# Side-chain changes in a minibinder against glycine hydroxymethyltransferase

The target is glycine hydroxymethyltransferase, an enzyme that interconverts serine and glycine. All structures and binding effects described here come from computation, not experiment.

Target sequence: MPFLLCIQATTPEYKAYQEQVLSNSAKFAQALTEKGYELVSGGTENHLVLVNLKNKGIDGSRVEKVLKSVHIAANKITVPGDVSAMVPGGIRMGTPALTSRGFVEEDFVKVAEYFDASVNLALKIKAESKGTKLKDFVETLQSSSYVQSEIAKLRHDVEEFAKQFPTIGFEKATMKYKK

Starting minibinder, 75 residues: MTPEEARREEARVYRQMNAFSDLYEATSERNYAEAKRLGIAGTPEFERFLDDMDAAFQRVFAPLRRRAEELRALQ

The predicted pose of the binder on its target:
């Protein structure tokens, strides 16, 4: 079916989707920069946003665990300047999945707010952890009633925001991207 | 090596570094779960074991990082 995939890739609807993915990535990157995040320059794929967390004093492994706990899709990554496998310095996020649900630029401003709240919560968990190893962070994340209450509040906000958008793929002629 | 070849090879090295970081995390989580099952989590002996493992992982990671830096300089 490679020929069929090529035909789909040239439709006006698919082109509009691709353009929205790129516009969303640009807005998301701008929103994160405005919140003081450093982005990994020279990323080769415009549909991805790569955040260097070093200026925030935390690593991608810890932030990823909080993001996943509040239902934000992200992956930790090693970034330039990392010195240790134990502390990957970054987070990779993409815009295609949310764009296919109808997210537009201003929705990614909100995603940036949830991302920032998640990083701030991860910093609080790190400060409350009794040791400096990842296991100590995980123990605090899982066992602190205060932390679990904060996770639940943020998760609820993320879920209520996300419910406004369909979970089924792009509908061609009838789908409109929200402002 | 051309700048384009160096860029592709740097990408391969970063994929290796990312995979190695994932292996470290999985190994660390498995070891902690086992230590909890055995009742030795939090003991000085287990903490020393973790420090030794961290050092071993760092010995593998450091050459990969240096190679990535060399490749970036060729671009």
């Amino acid at each position: 079916m490679p020929f069929l995939l090529c035909i789909q890739a040239t439709t006006p609807e698919y082109k509009a989707y691709q353009e929205q993915v790129l516009s969303n990535s640009a807005k998301f990157a701008q929103a994160l920069t405005e919140k003081g995040y450093e982005l990994v320059s020279g990323g080769t794929e415009n549909h991805l946003v790569l955040v260097n967390l070093k200026n925030k004093g935390i690593d991608g492994s810890r932030v990823e665990k909080v993001l996943k706990s509040v239902h934000i899709a992200a992956n930790k990554i090693t970034v330039p300047g990392d010195v240790s496998a134990m502390v990957p310095g970054g987070i990779r996020m993409g815009t295609p999945a949310l764009t296919s649900r109808g997210f537009v630029e201003e929705d990614f401003v909100k995603v940036a707010e949830y991302f920032d709240a998640s990083v701030n919560l991860a910093l609080k968990i790190k400060a409350e952890s009794k040791g400096t190893k990842l296991k100590d962070f995980v123990e605090t994340l899982q066992s602190s009633s205060y932390v679990q209450s904060e996770i639940a509040k943020l998760r609820h906000d993320v879920e209520e925001f996300a419910k406004q958008f369909p979970t089924i793929g792009f509908e061609k002629a009838t789908m409109k991207y929200k402002k | 090596m051309t700048p384009e070849e160096a860029r592709r090879e740097e990408a391969r090295v970063y994929r290796q570094m990312n995979a190695f970081s994932d292996l470290y995390e999985a190994t660390s989580e498995r070891n902690y779960a086992e230590a909890k099952r055995l009742g030795i989590a939090g003991t000085p002996e287990f903490e020393r074991f973790l420090d030794d493992m961290d050092a071993a992982f760092q010995r593998v990671f450091a050459p990969l990082r240096r190679r990535a830096e060399e490749l970036r300089a060729l671009q």

The starting design lays two helices across a target surface made largely of loops. On the first helix, the binder's Tyr14, Met17 and Asn18 cover the target from Ile77 to Pro80, while its Phe20 and Ser21 meet target Ala85 and its Tyr24 rests on target Met86. The binder's Asp22, Glu25 and Glu29 supply negative charge to the target's Lys65 and Lys76.

On the second helix, the binder's Glu47, Asp51 and Asp54 form salt bridges in the region of target Lys133 and Lys135. Farther along, its Gln58, Phe61 and Arg65 line the target loop around Val83.

Each round changes the reference, meaning the best design so far, and is judged against it. The starting design is the first reference.

1. The change Y24W scores below the reference. The binder's Tyr24 lies against target Met86, and with tryptophan there the complex cannot be modelled reliably. The larger ring may be hard to seat in this sequence, though there are no new contacts to test that idea. Tyr24 stays.

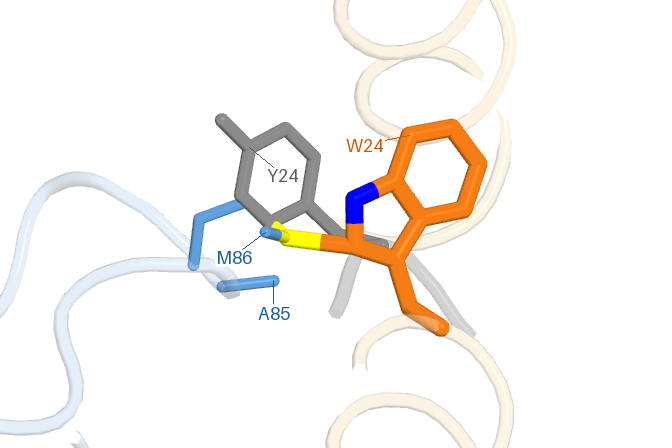
Y24W beside target Ala85 and Met86, with the old side chain in gray, the new one in orange and target residues in blue. Here and below, any dashes link polar atoms that lie close in one sampled model; the text follows the consensus of the predictions, so the two can differ.

2. With E29K and D51N together, predicted affinity decreases. In the reference, binder Glu29 pairs with target Lys65, and binder Asp51 with target Lys133. The variant reverses one charge, removes the other and has no dependable placement. Weaker attraction to the lysines is a likely cause, but the blame cannot be divided, and both changes are dropped.

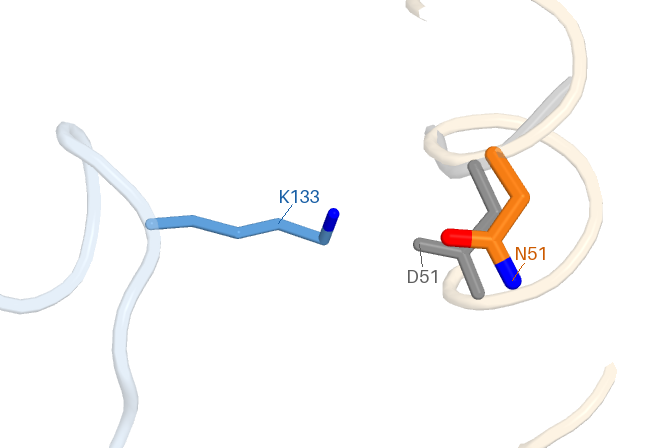
D51N near target Lys133, with the variant laid onto the earlier design's pose.

3. E29Q is inferior by the score. Glutamine has nearly the shape of glutamate but cannot form its salt bridge with target Lys65, and the binder's position becomes uncertain. Such a close substitution suggests that the charge itself matters, and Glu29 remains.

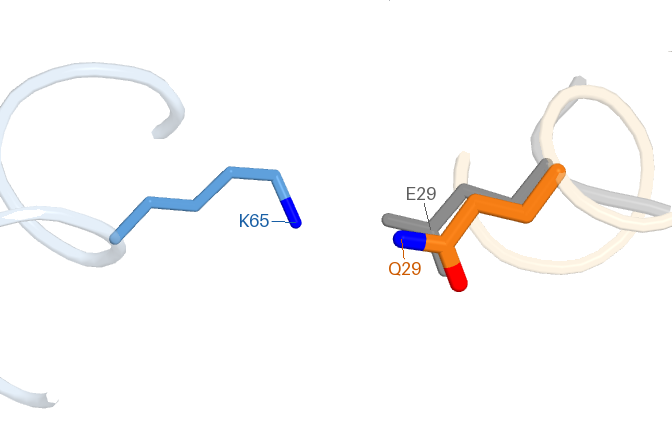
E29Q and target Lys65, with the variant superimposed on the earlier pose.

4. F61L decreases predicted affinity. The ring of binder Phe61 spreads over target Val83, Ser84 and Ala85, whereas the leucine variant yields no trustworthy arrangement. Leucine is hydrophobic too, so the loop may need the breadth of a flat ring. The reference is unchanged.

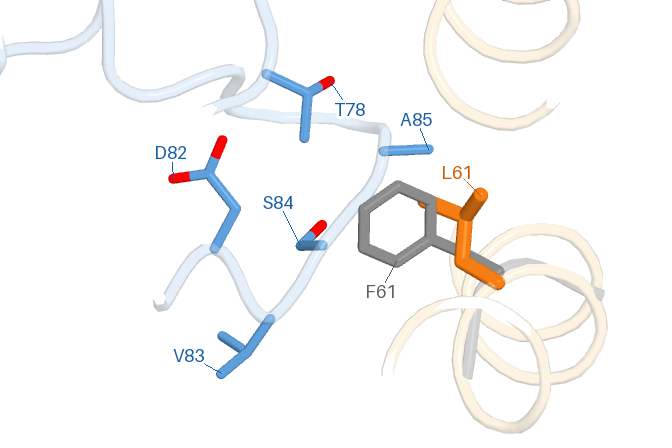
F61L overlaid on the earlier pose, with target Thr78 and Asp82 through Ala85.

5. F61N scores below the reference. A small polar amide replaces the ring covering target Val83 to Ala85, and again no clear binding mode emerges. This fits a need for broad nonpolar cover, and the binder keeps Phe61.

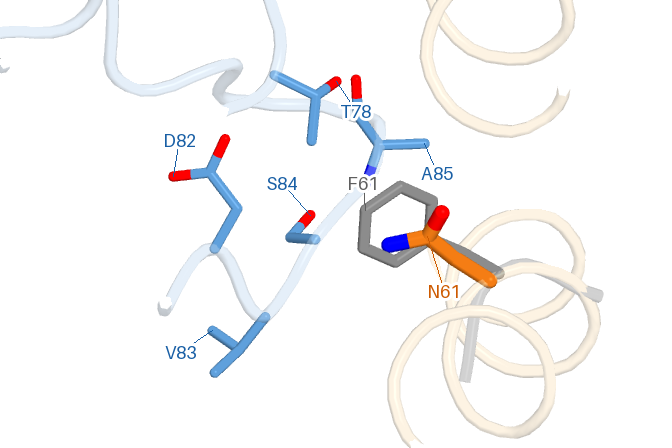
F61N overlaid on the earlier pose, facing target Thr78 and Asp82 through Ala85.

6. Q58D scores above the reference. Binder Gln58 hydrogen-bonds to the backbone of target Val83, while Asp58 bonds to target Ser84 instead. A carboxylate is a good hydrogen-bond acceptor, and the shorter side chain may better match the distance to this loop. Q58D is carried forward.

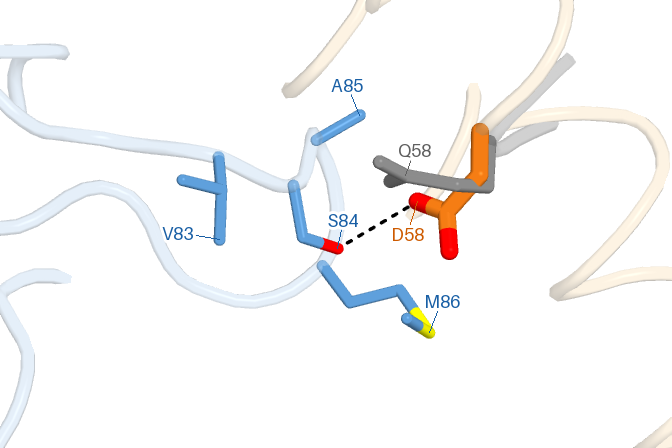
Q58D alongside target Val83, Ser84, Ala85 and Met86.

7. Combining F20I with F61M decreases predicted affinity sharply. In the reference, binder Phe20 touches target Ala85, and binder Phe61 covers target Thr78 as well as Val83 to Ala85. Without the two rings, the binder cannot be placed with confidence. The earlier rounds cast suspicion on F61M, but this one isolates neither change, and both are discarded.

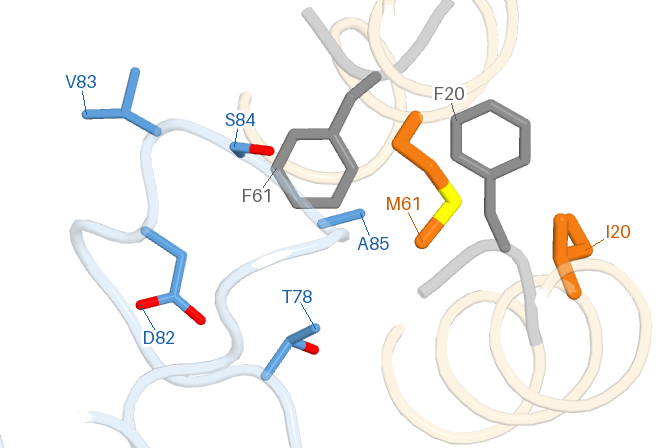
F20I and F61M around target Thr78 and Asp82 through Ala85.

8. R72V leaves the score about level. Binder Arg72 only grazes target Pro80, and valine makes no lasting contact. This position at the edge of the interface seems to contribute little. With nothing clearly gained, the reference keeps Arg72.

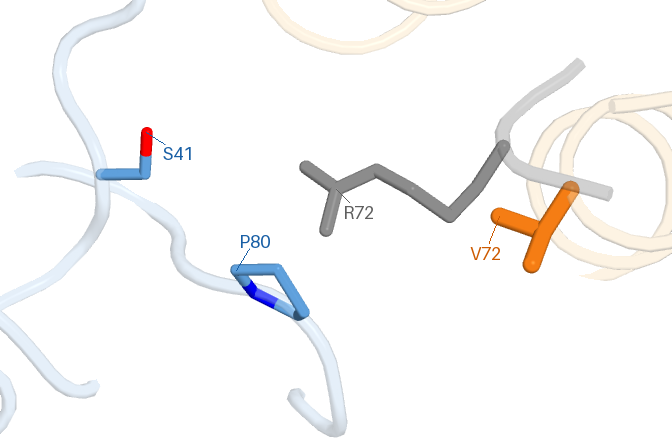
R72V with target Ser41 and Pro80.

9. Y24W, now made alongside Asp58, is superior by the score. Like tyrosine, the binder's Trp24 rests on target Met86, but its wider ring also reaches target Leu134. Elsewhere, binder Asp58 gains a hydrogen bond to the backbone of target Ala85, which binder Phe20 no longer presses against. Only Q58D separates this variant from that of round 1, so Asp58 may settle the loop in a way that accommodates tryptophan. Trp24 joins the reference.

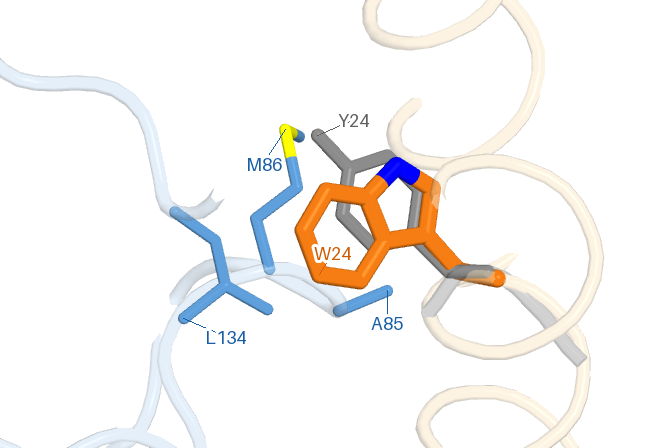
Y24W among target Ala85, Met86 and Leu134.

10. Predicted affinity increases with R65Y. Both side chains lie against target Val83, but an aromatic face is plausibly a better partner for valine than a flexible, charged arginine. Binder Arg72 also settles onto target Pro80, while binder Glu25 loses some packing against target Lys76. Tyr65 is kept.

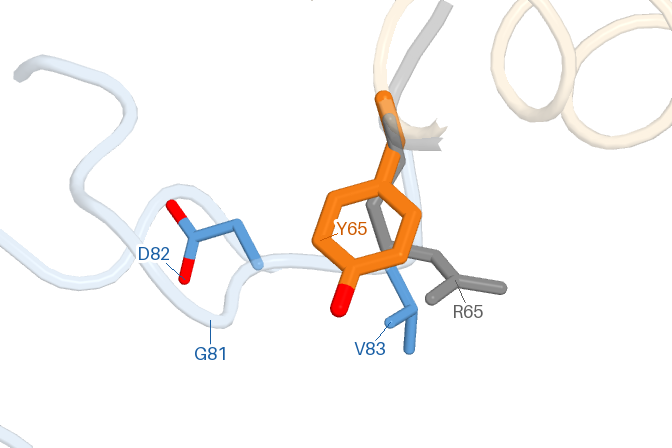
R65Y next to target Gly81, Asp82 and Val83.

11. S21V scores far below the reference. Binder Ser21 both touches target Ala85 and hydrogen-bonds to its backbone, and the valine variant has no reliable pose. Valine lacks the hydroxyl and adds branched bulk, which may not fit among its present neighbours. Ser21 stays.

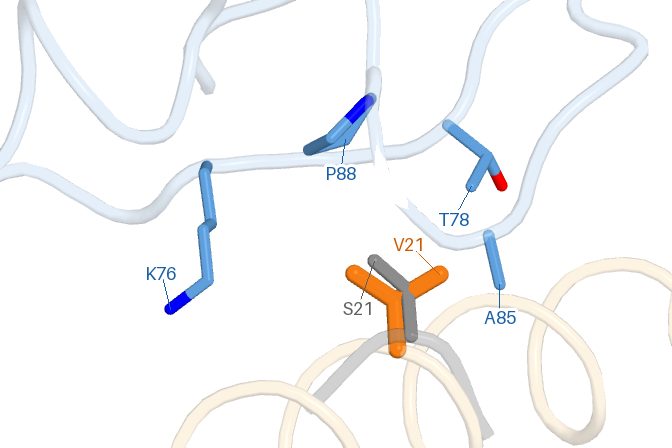
S21V laid onto the earlier pose, with target Lys76, Thr78, Ala85 and Pro88.

12. F61H is far inferior by the score. Histidine still covers target Val83, Ser84 and Ala85, but loses phenylalanine's contact with target Thr78. A ring alone is apparently not enough when it is smaller and more polar. Phe61 is retained.

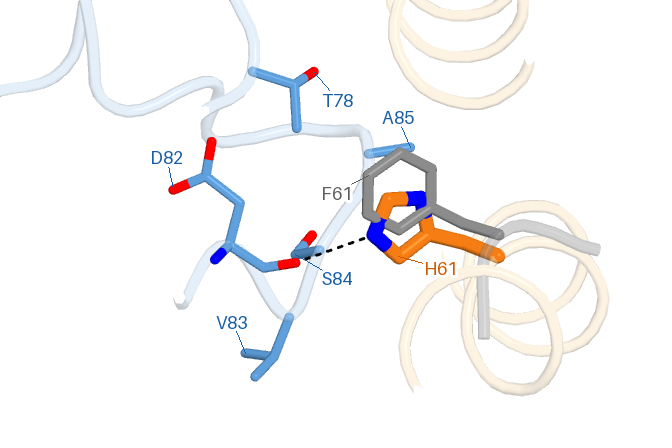
F61H against target Thr78 and Asp82 through Ala85.

13. L50E increases predicted affinity. Binder Leu50 lies along target Lys135, and glutamate preserves that contact while adding a salt bridge. Binder Asp54 loses its own salt bridge to target Lys133, but the exchange appears worthwhile, perhaps because glutamate suits both the hydrocarbon stem and the charged tip of a lysine. Glu50 enters the reference.

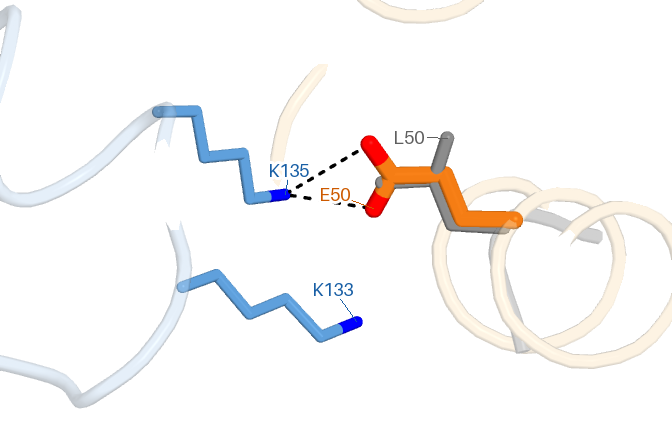
L50E near target Lys133 and Lys135.

14. With E29R, predicted affinity decreases steeply. The binder's salt bridge to target Lys65 is no longer possible, and the modelled complex becomes unreliable. Repulsion between arginine and lysine is a reasonable explanation, and every variant lacking the acid here has scored below its reference. Glu29 stays.

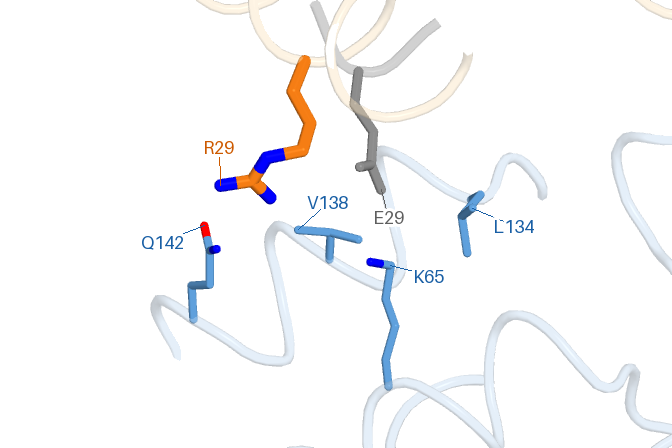
E29R with target Lys65, Leu134, Val138 and Gln142.

15. F20L and S21V together score above the reference. Binder Leu20, like the phenylalanine it replaces, only brushes target Ala85. Binder Val21 gives up serine's hydrogen bond but nestles among target Lys76, Ala85 and Pro88, while binder Glu25 loses a hydrogen bond to target Ser61. The smaller leucine may make room for the valine that fares so poorly in round 11. However, Glu50 has also arrived since then and F20L is untested alone, so the cause is uncertain. Both changes are carried forward.

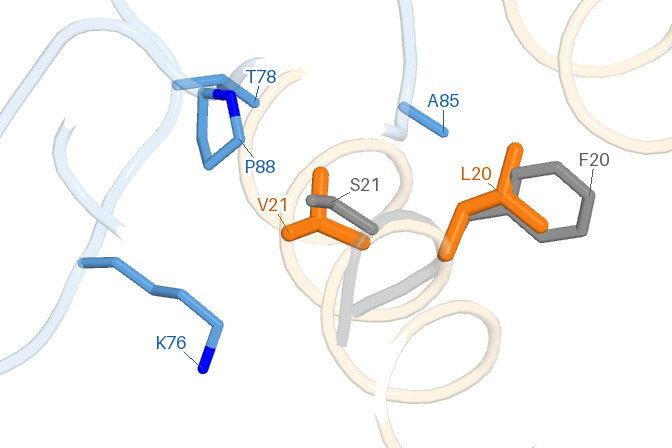
F20L and S21V beside target Lys76, Thr78, Ala85 and Pro88.

16. F61H, made on this newer reference, scores below it. Histidine retains the contacts with target Val83 to Ala85 and adds a hydrogen bond to the Val83 backbone, but gives up target Thr78 and Asp82. Binder Leu20 gains packing on target Ala85, as does binder Tyr65 on target Gly81 and Asp82. These additions seem not to make up for phenylalanine's wider cover, and the change is dropped.

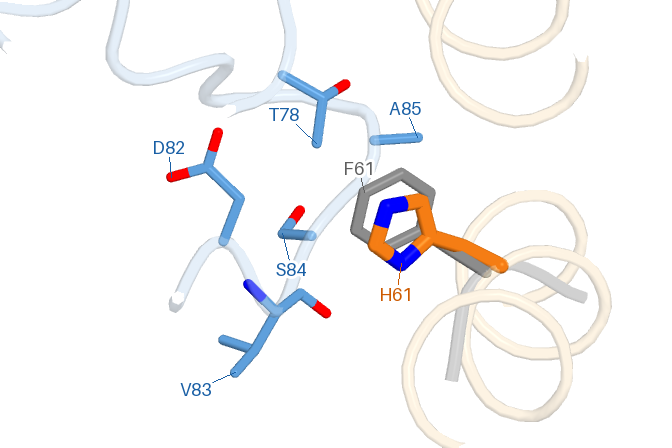
F61H with target Thr78, Asp82, Val83, Ser84 and Ala85.

17. D54V scores far below the reference. Aspartate and valine both touch target Met86, but in the variant binder Trp24 loses its contact with target Leu134. Valine may disturb the tryptophan, and it removes negative charge near the target's lysines, though the contacts do not fully explain so large a drop. Asp54 remains.

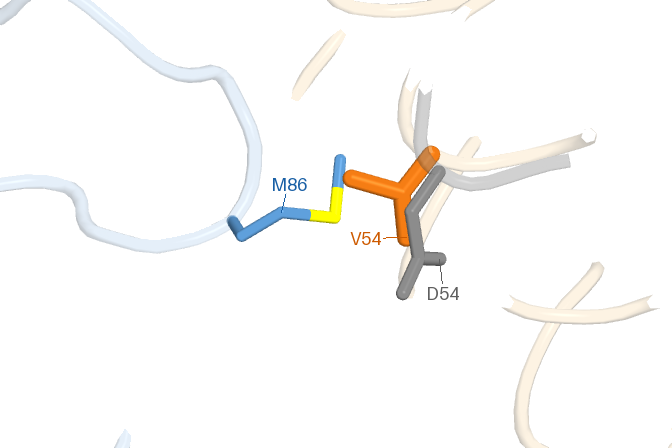
D54V beside target Met86.

The best design overall is the reference set in round 15, carrying F20L, S21V, Y24W, L50E, Q58D and R65Y. It scores far above the starting design, and its interface is predicted with confidence.

Final sequence: MTPEEARREEARVYRQMNALVDLWEATSERNYAEAKRLGIAGTPEFERFEDDMDAAFDRVFAPLYRRAEELRALQ

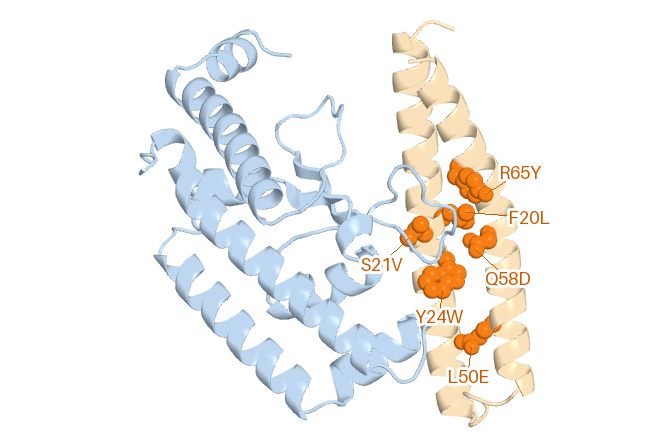
The whole final complex, with the target in pale blue, the binder in pale orange and side chains that differ from the start as orange spheres.

The predictions favor a binder that covers the target from Thr78 to Pro88 with broad, largely nonpolar side chains. Binder position 61 prefers phenylalanine to leucine, asparagine or histidine. Tyrosine at 65 suits target Val83, and aspartate at 58 provides hydrogen bonds to target Ser84 and Ala85. The binder's Tyr14, Met17 and Asn18 also sit on this region, although no round tests them.

Around that core, the predictions favor acids facing the target's lysines: binder Glu29 for Lys65 and binder Glu50 for Lys135 have the most direct support, while the salt bridges of binder Asp22, Glu25 and Asp51 are never tested singly. Removing or reversing the charge at binder position 29 is best avoided, as is replacing the aspartate at 54 with valine.

Some preferences depend on context. Tryptophan at binder position 24, spanning target Met86 and Leu134, is favored once the binder has Asp58, and valine at 21 is favored in a binder that also has Leu20 and Glu50. Each scores below the reference in another background, so the predictions support using them together with those partners.